Interviewer: What surface does this nanobody cover on its target, a VapC9 PIN-like domain-containing protein from a Candidatus Woesearchaeota archaeon?

The target is: MKRIILDTNTLLIPSQCRVDIFSELERVCLFPFEVFTISQAIKELGIILGSGKGKDHRAAALAIAMVKRSNIGIADSPPSLDADKALLAVGKEKDTIIATQDQELKRMLKKQGTPVITLRSKKYFILLNAPW

The starting nanobody is: QVQLQESGGGLVQPGGSLRLSCSASGSVSGIVITGWYRQALGKQRELVANIISDDDIEYIDSVKGRFTISRDNAKNMVYLQMNSLKPEDTAVYFCNAVKIIFGDGTYLKDYWGQGTQVTVSS

Structure prediction before any mutation:
């Protein structure tokens, strides 16, 4: 059973890019998987809700609604780490894939041998660095 | 803590109408979703309607066109207007709020009211 960990920006994709991320996960993941995020991502969404209005506020609210409706779990991560460091730490665990758009995070995940899911052309997911 | 109190349930004939009200009190800042769920006897609680923003209202298919969810933020009230009621709408209706809880690990927490009975009988 693989774990797919979504970062904050990936949670925002459905409202920002009109992409059904679960359909895309089903298409690229030819293996059983469960979907998670980290508490730091929920915190970042909450900060956007508290400080913003307009489209950023709405995108964050819809992302939280998606987390609840789709039963996206919260993976254990050290709460003192910032989001990028938490994703790197969680990404070292067995059977873990990180979904992110962040180029620097993708480079670091490649260095540590963590598979990555990323959005291309604002339309579709690809799976990178998978040893299988 | 958020406290939710429902009112407006009762007995009504098929085709009738009811308006449910839910008041929220306590620490209401940080609520991101409000909505209504229902639980018929012997069944699991199911979503009826959610409101995330004025533009993002969701209904289950069986109530679309008959039920309307709305919110009065000044009064911390959420409403469910139920028209053209059918026997299959008979259930206990629960108000729900989802709040972000910040702390050592941030998470989402559900709050529920005690429920109000809606009975539609011929």
């Amino acid at each position: 059973m693989k774990r797919i960990i979504l970062d904050t920006n990936t949670l925002l994709i459905p409202s920002q890019c009109r992409v059904d991320i679960f359909s895309e996960l089903e298409r690229v993941c030819l293996f059983p998987f469960e979907v998670f995020t980290i508490s730091q991502a929920i915190k970042e969404l909450g900060i956007i809700l508290g400080s913003g209005k307009g489209k950023d506020h709405r995108a964050a609210a819809l992302a939280i609604a998606m987390v609840k409706r789709s039963n996206i779990g919260i993976a254990d991560s050290p709460p003192s780490l910032d989001a990028d460091k938490a994703l790197l730490a969680v990404g070292k665990e067995k059977d873990t894939i990180i979904a992110t758009q962040d180029q620097e995070l993708k480079r670091m995940l490649k260095k540590q041998g963590t598979p990555v899911i990323t959005l291309r052309s604002k339309k579709y997911f690809i799976l990178l660095n998978a040893p299988w | 803590q958020v406290q939710l109190q429902e009112s407006g349930g009762g007995l009504v004939q098929p085709g009738g109408s009811l308006r449910l009200s839910c008041s929220a009190s306590g620490s209401v800042s940080g609520i991101v979703i409000t909505g209504w769920y229902r639980q018929a006897l012997g069944k699991q609680r199911e979503l009826v309607a959610n409101i995330i923003s004025d533009d993002d209202i969701e209904y289950i298919d069986s109530v679309k066109g008959r039920f309307t969810i709305s919110r009065d933020n000044a009064k911390n009230m959420v409403y469910l207007q139920m028209n053209s009621l059918k026997p299959e709408d008979t259930a206990v209706y629960f108000c729900n709020a989802v709040k972000i809880i910040f702390g050592d690990g941030t998470y989402l927490k559900d709050y529920w009211g005690q429920g109000t009975q809606v009975t539609v009988s011929s």

Designer: A mostly helical face, where the target's hydrophobic I42, L49, L62, I64 and V67 lie among basic residues. Its R58, R69 and K68 form salt bridges with the binder's D56, E58 and D110, respectively. Numbering is sequential along each chain, with no antibody scheme. All structures and binding changes here are computed predictions rather than measurements.

Interviewer: Each variant mutates the best binder so far, the parent. Do V32→W, N50→E, V98→Q and T106→H send binding up, down or flat?

Designer: Far down, by prediction. In the parent, V32 meets target L49, V98 meets K68, and T106 meets I42 and K43. Larger side chains may crowd these spots, but the variant has no reliable placement to confirm that.

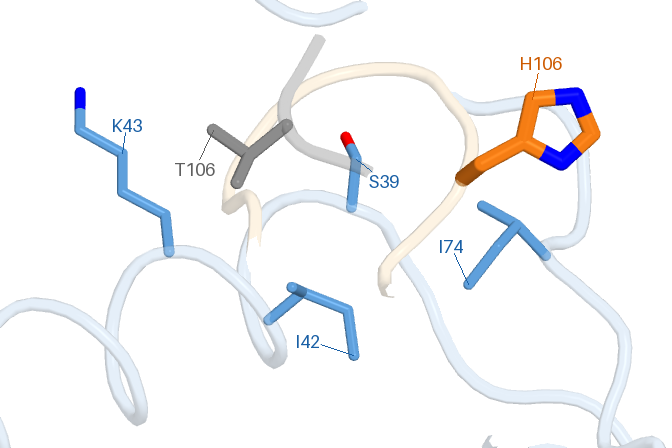
T106→H overlaid on the parent's pose near target I42 and K43, with the old side chain gray, the new orange and target residues blue. Each close-up shows one of several predicted models, with close polar atoms joined by dashes; some don't hold up in repeat predictions, and the text doesn't count them.

Interviewer: Does the variant with V32→T, I33→V, E58→I and T106→K outperform the parent?

Designer: No, it is predicted to underperform badly, and its position is uncertain. Isoleucine cannot keep the salt bridge to target R69, and lysine adds positive charge near target K43, so charge mismatch is plausible.

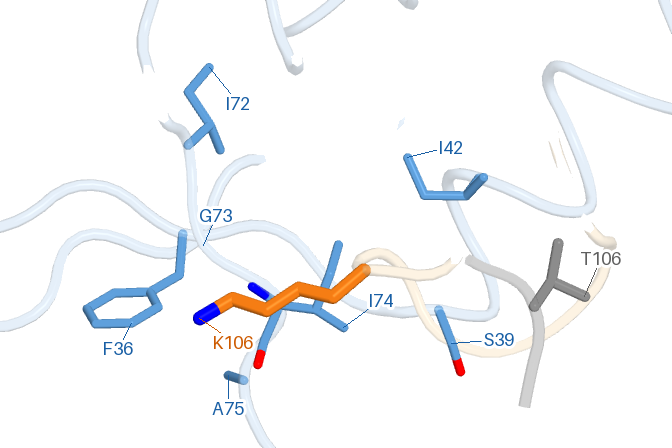
T106→K overlaid on the parent's pose near target S39, I42 and I74.

Interviewer: Would I100→F, G105→L and L108→V, all in CDR3, hurt binding?

Designer: Yes, they're predicted to hurt greatly. The parent's L108 nestles against target I42, I64 and V67, with I100 also against I64. Valine may fall short while phenylalanine crowds the patch, though no dependable pose emerges.

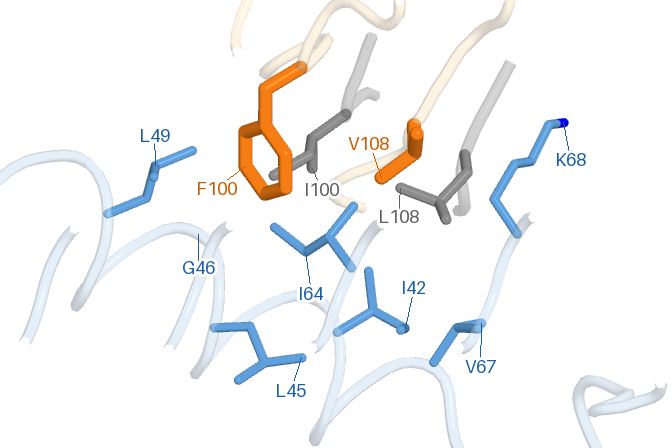
L108→V and I100→F near target I42, I64 and V67.

Interviewer: Up, down or flat for E58→Q, V98→E and G105→S?

Designer: Predicted binding is sharply down, with no trustworthy placement. Glutamine gives up the charge that pairs with target R69. A new glutamate near target K68 looks complementary, but does not rescue this combination.

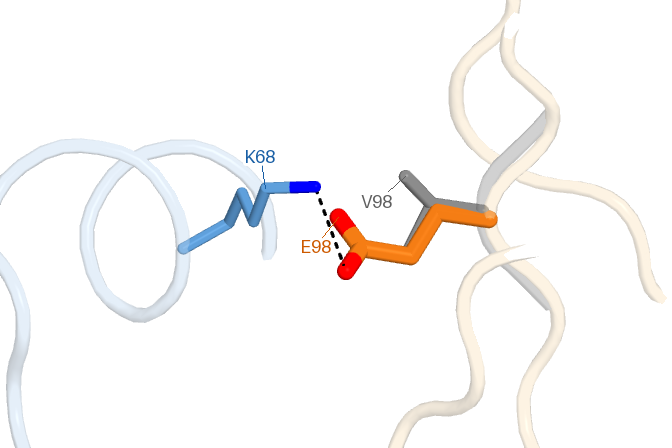
V98→E beside target K68.

Interviewer: Do N50→D, T106→Q, L108→F and D110→W beat the parent?

Designer: No, they're predicted to fall far behind. Tryptophan cannot form the salt bridge to target K68, and phenylalanine may fit poorly at target I42, I64 and V67. The new contacts remain unknown.

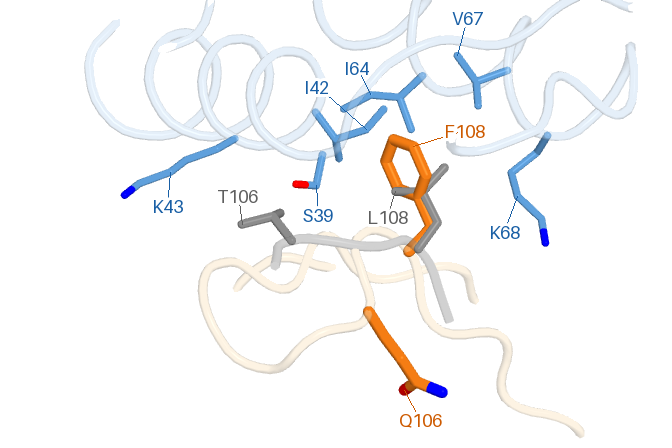
L108→F and T106→Q overlaid on the parent's pose near target I42, K43, I64 and V67.

Interviewer: Would N50→S, I52→D, V98→W and F102→D weaken the grip?

Designer: Yes, a large loss is expected. The parent's I52 covers target A61, L62 and A65, while F102 lies along K43 and G46. Burying aspartates there would probably be costly, although the variant's arrangement is unresolved.

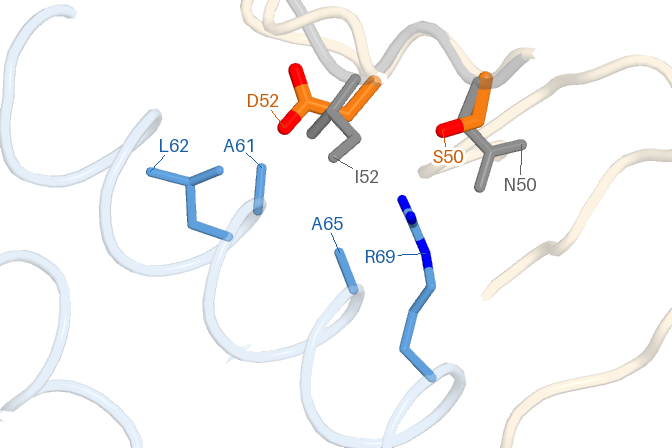
I52→D and N50→S overlaid on the parent's pose near target A61, L62, A65 and R69.

Interviewer: Which way does binding go with I52→L, S53→K, E58→Y and I100→Y?

Designer: Far down in the prediction, without a credible pose. Tyrosine removes the charge partner of target R69, and lysine sits near target R58. Both could suit this basic face poorly, but neither is isolated.

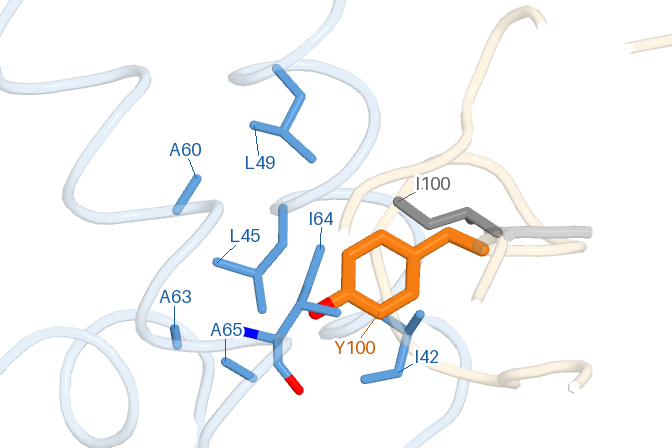
I100→Y overlaid on the parent's pose near target L45, L49 and I64.

Interviewer: Does the CDR2 variant D54→R, D55→N and D56→V outperform the parent?

Designer: Yes, by a wide predicted margin, and all three carry forward. D54 has no steady contact, whereas R54 hydrogen-bonds to the backbone of target L49 and G52 and rests against H57. Arginine suits a helix end like this, where backbone carbonyls are exposed. N55 only grazes target H57.

V56 trades the salt bridge with target R58 for nonpolar contact across R58, A61 and L62. The gains apparently outweigh both that bridge and binder I33's lost contact with target A65.

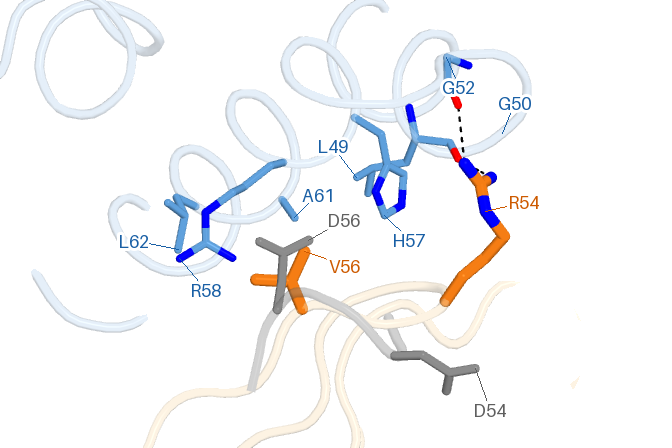
D56→V and D54→R near target L49, G52, H57 and R58, with the old binder overlaid on the new pose.

Interviewer: Would I100→T, F102→Q, G105→Y and T106→V hurt?

Designer: Yes, they're predicted to hurt. Y105 gains a hydrogen bond to target D76 and leans on P79, while V106 retains target I42 and K43. But polar T100 and Q102 give up light contacts, and binder V32 leaves target L49. Lost hydrophobic coverage may outweigh the additions.

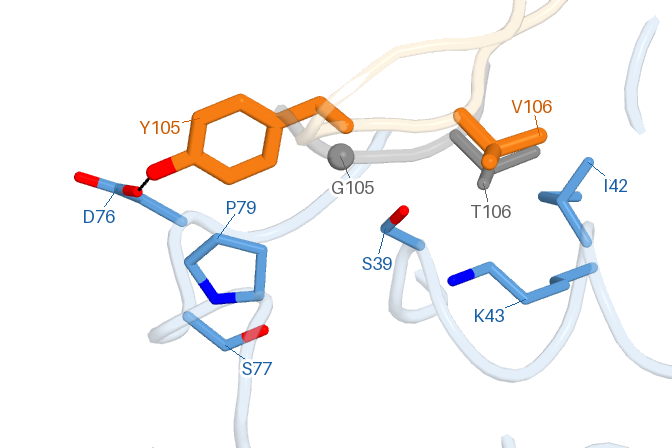
T106→V and G105→Y near target I42, K43, D76 and P79.

Interviewer: Up, down or flat with N50→D, I52→Y, R54→L and D110→E?

Designer: Steeply down, as modelled, with no secure placement. Leucine cannot supply arginine's side-chain hydrogen bonds, and tyrosine may be too large against target A61 and A65.

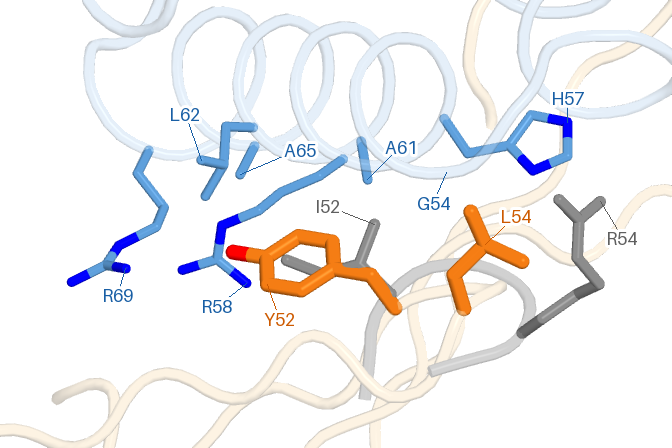
I52→Y and R54→L near target H57, A61 and A65.

Interviewer: Do V32→A, S53→G and L108→D improve on the parent?

Designer: No, predicted binding is weaker, and the binder sits differently. D108 pairs with target R58, away from leucine's hydrophobic patch. A32 and G53 lose their predecessors' contacts with target L49 and H57. The new charge may drive this rearrangement.

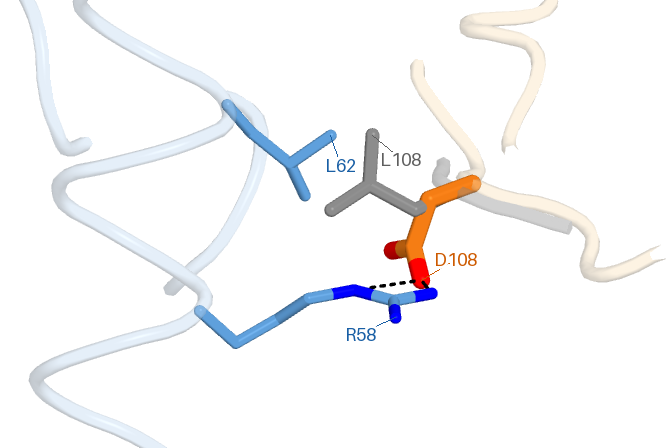
L108→D near target R58 and L62, with the old binder overlaid on the new pose.

Interviewer: Would D104→P, K109→E and D110→E hurt how it sticks?

Designer: No, they're predicted to help, actually, and they join the parent. Direct contacts explain little: P104 still skims target P79, E109 has no steady partner, and E110 keeps the bridge to target K68. Elsewhere, binder I33 and F102 regain target A65 and G46, while T106 loses target S39. Proline may steady the loop, and extra negative charge may suit the basic surface.

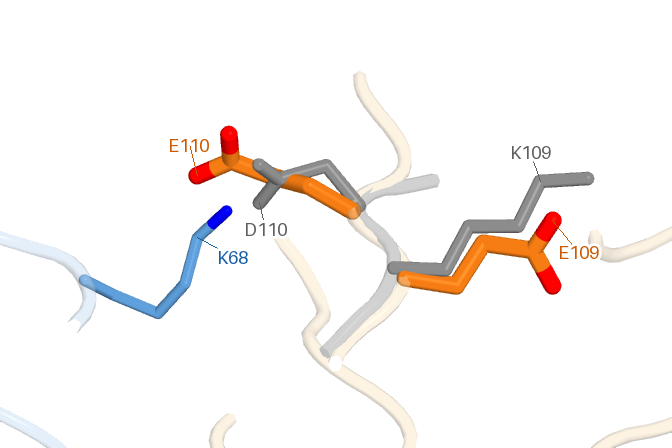
D110→E and K109→E with target K68.

Interviewer: Is binding up, down or flat after R54→Y, F102→Y and L108→G?

Designer: Heavily down, computationally, and the binder cannot be placed with assurance. Losing both arginine's bonds to target L49 and G52 and leucine's cover over I42, I64 and V67 probably removes two anchors.

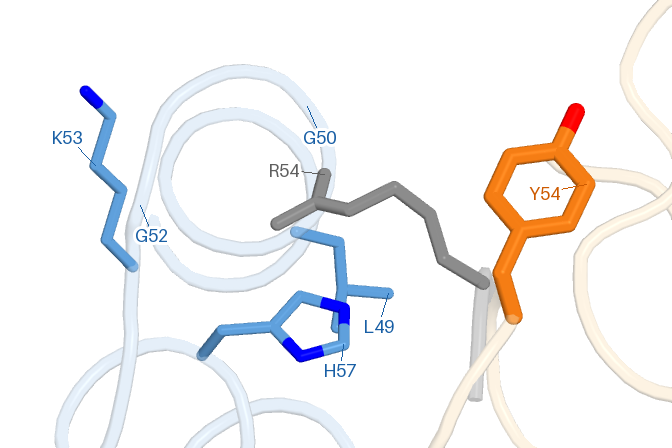
R54→Y overlaid on the parent's pose near target L49, G52 and H57.

Interviewer: Does the variant with I33→S, I100→V and P104→L bind better?

Designer: No, it is predicted to bind far worse, in an uncertain orientation. Serine replaces a hydrophobic contact with target I64 and A65, valine shortens another side chain near I64, and removing proline may loosen CDR3. Any could contribute.

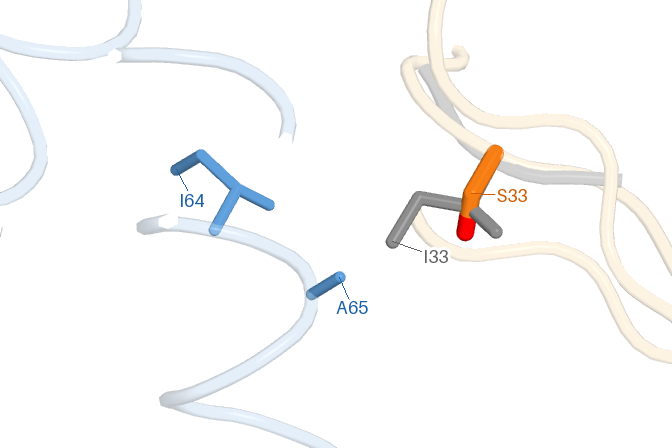
I33→S beside target I64 and A65.

Interviewer: Would V32→F, R54→L and T106→S do harm?

Designer: Yes, severe harm is predicted. F32 reaches target I64 as well as L49, but binder I33 loses I64. L54 forfeits the hydrogen bonds and merely brushes target H57. S106, lacking threonine's methyl group, keeps target K43 but loses I42.

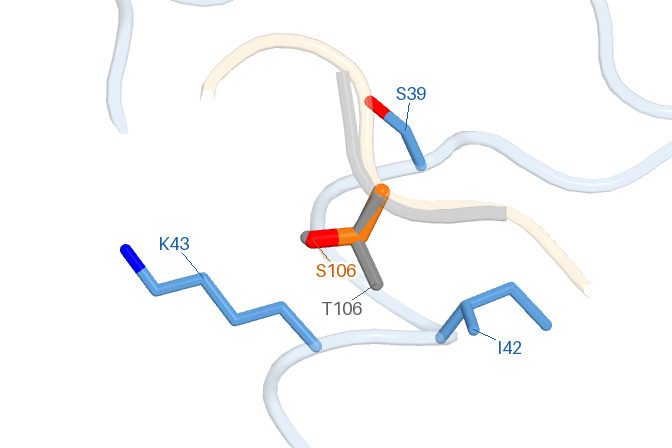
T106→S near target S39, I42 and K43.

Interviewer: Up, down or flat for G30→N, V32→A, I52→L and S53→G?

Designer: Up, by prediction, making this the parent. In CDR1, N30 has no steady contact and A32 shifts from target L49 to I64. L52 adds target L62, which binder V56 and E58 release. G53 loses serine's hydrogen bond to target H57, but R54 now bonds to H57 through its own backbone and also to target G50's backbone. Glycine may let CDR2 settle closer.

Three of these mutations also appear in losing variants, so a group's outcome cannot be assigned to each member.

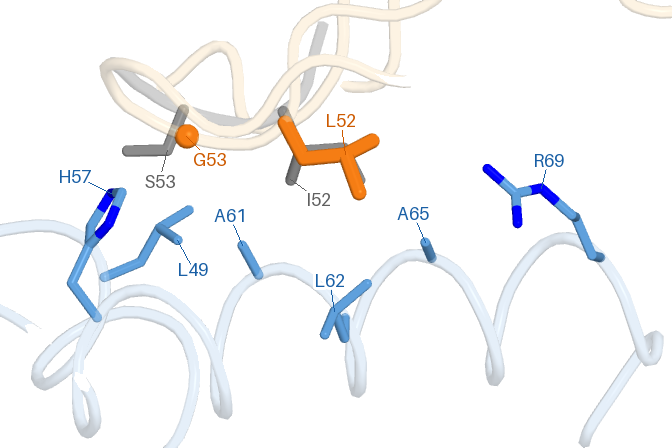
I52→L and S53→G near target H57, A61, L62 and A65.

Interviewer: Do G105→E, Y107→W and L108→G outperform this parent?

Designer: No, they're predicted to underperform greatly. G108 makes no steady contact, and W107 takes over target I42, I64 and V67. Binder Y37 gains a hydrogen bond to target K68, but I33, F102 and T106 lose target A65, G46 and I42, respectively. Filling the patch from next door seems to disturb the surrounding fit.

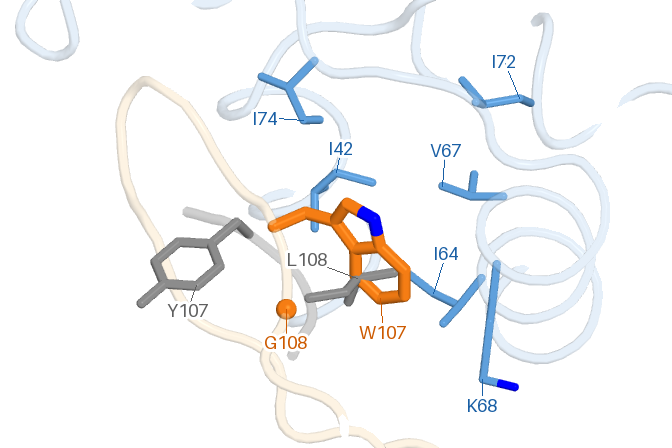
Y107→W and L108→G near target I42, I64, V67 and K68.

Interviewer: Which design comes out best?

Designer: The one carrying G30→N, V32→A, I52→L, S53→G, D54→R, D55→N, D56→V, D104→P, K109→E and D110→E. It is predicted to bind far better than the start, with a confidently modelled interface.

Its sequence is: QVQLQESGGGLVQPGGSLRLSCSASGSVSNIAITGWYRQALGKQRELVANILGRNVIEYIDSVKGRFTISRDNAKNMVYLQMNSLKPEDTAVYFCNAVKIIFGPGTYLEEYWGQGTQVTVSS

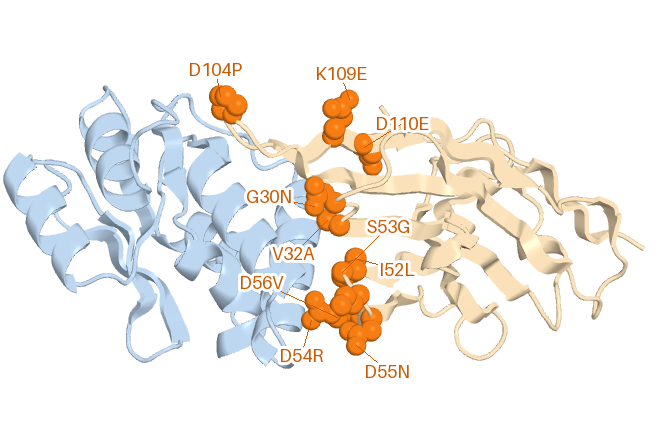
The final complex, with the target pale blue, the binder pale orange and mutated side chains as orange spheres.

Interviewer: What does this target want from a binder?

Designer: The predictions favor arginine at binder position 54, bonding to the backbone of target L49, G50 and G52. They favor medium-sized hydrophobic side chains along the helices: L52 against target A61, L62 and A65, I33 against I64 and A65, and L108 against I42, I64 and V67. Binder F102 and T106 flank target K43, V56 meets target R58, and acidic E58 and E110 pair with target R69 and K68.

They disfavor variants that replace R54 or L108, remove those acids, or put aspartate or tyrosine at binder position 52. Because the mutations come in groups, each preference remains an inference.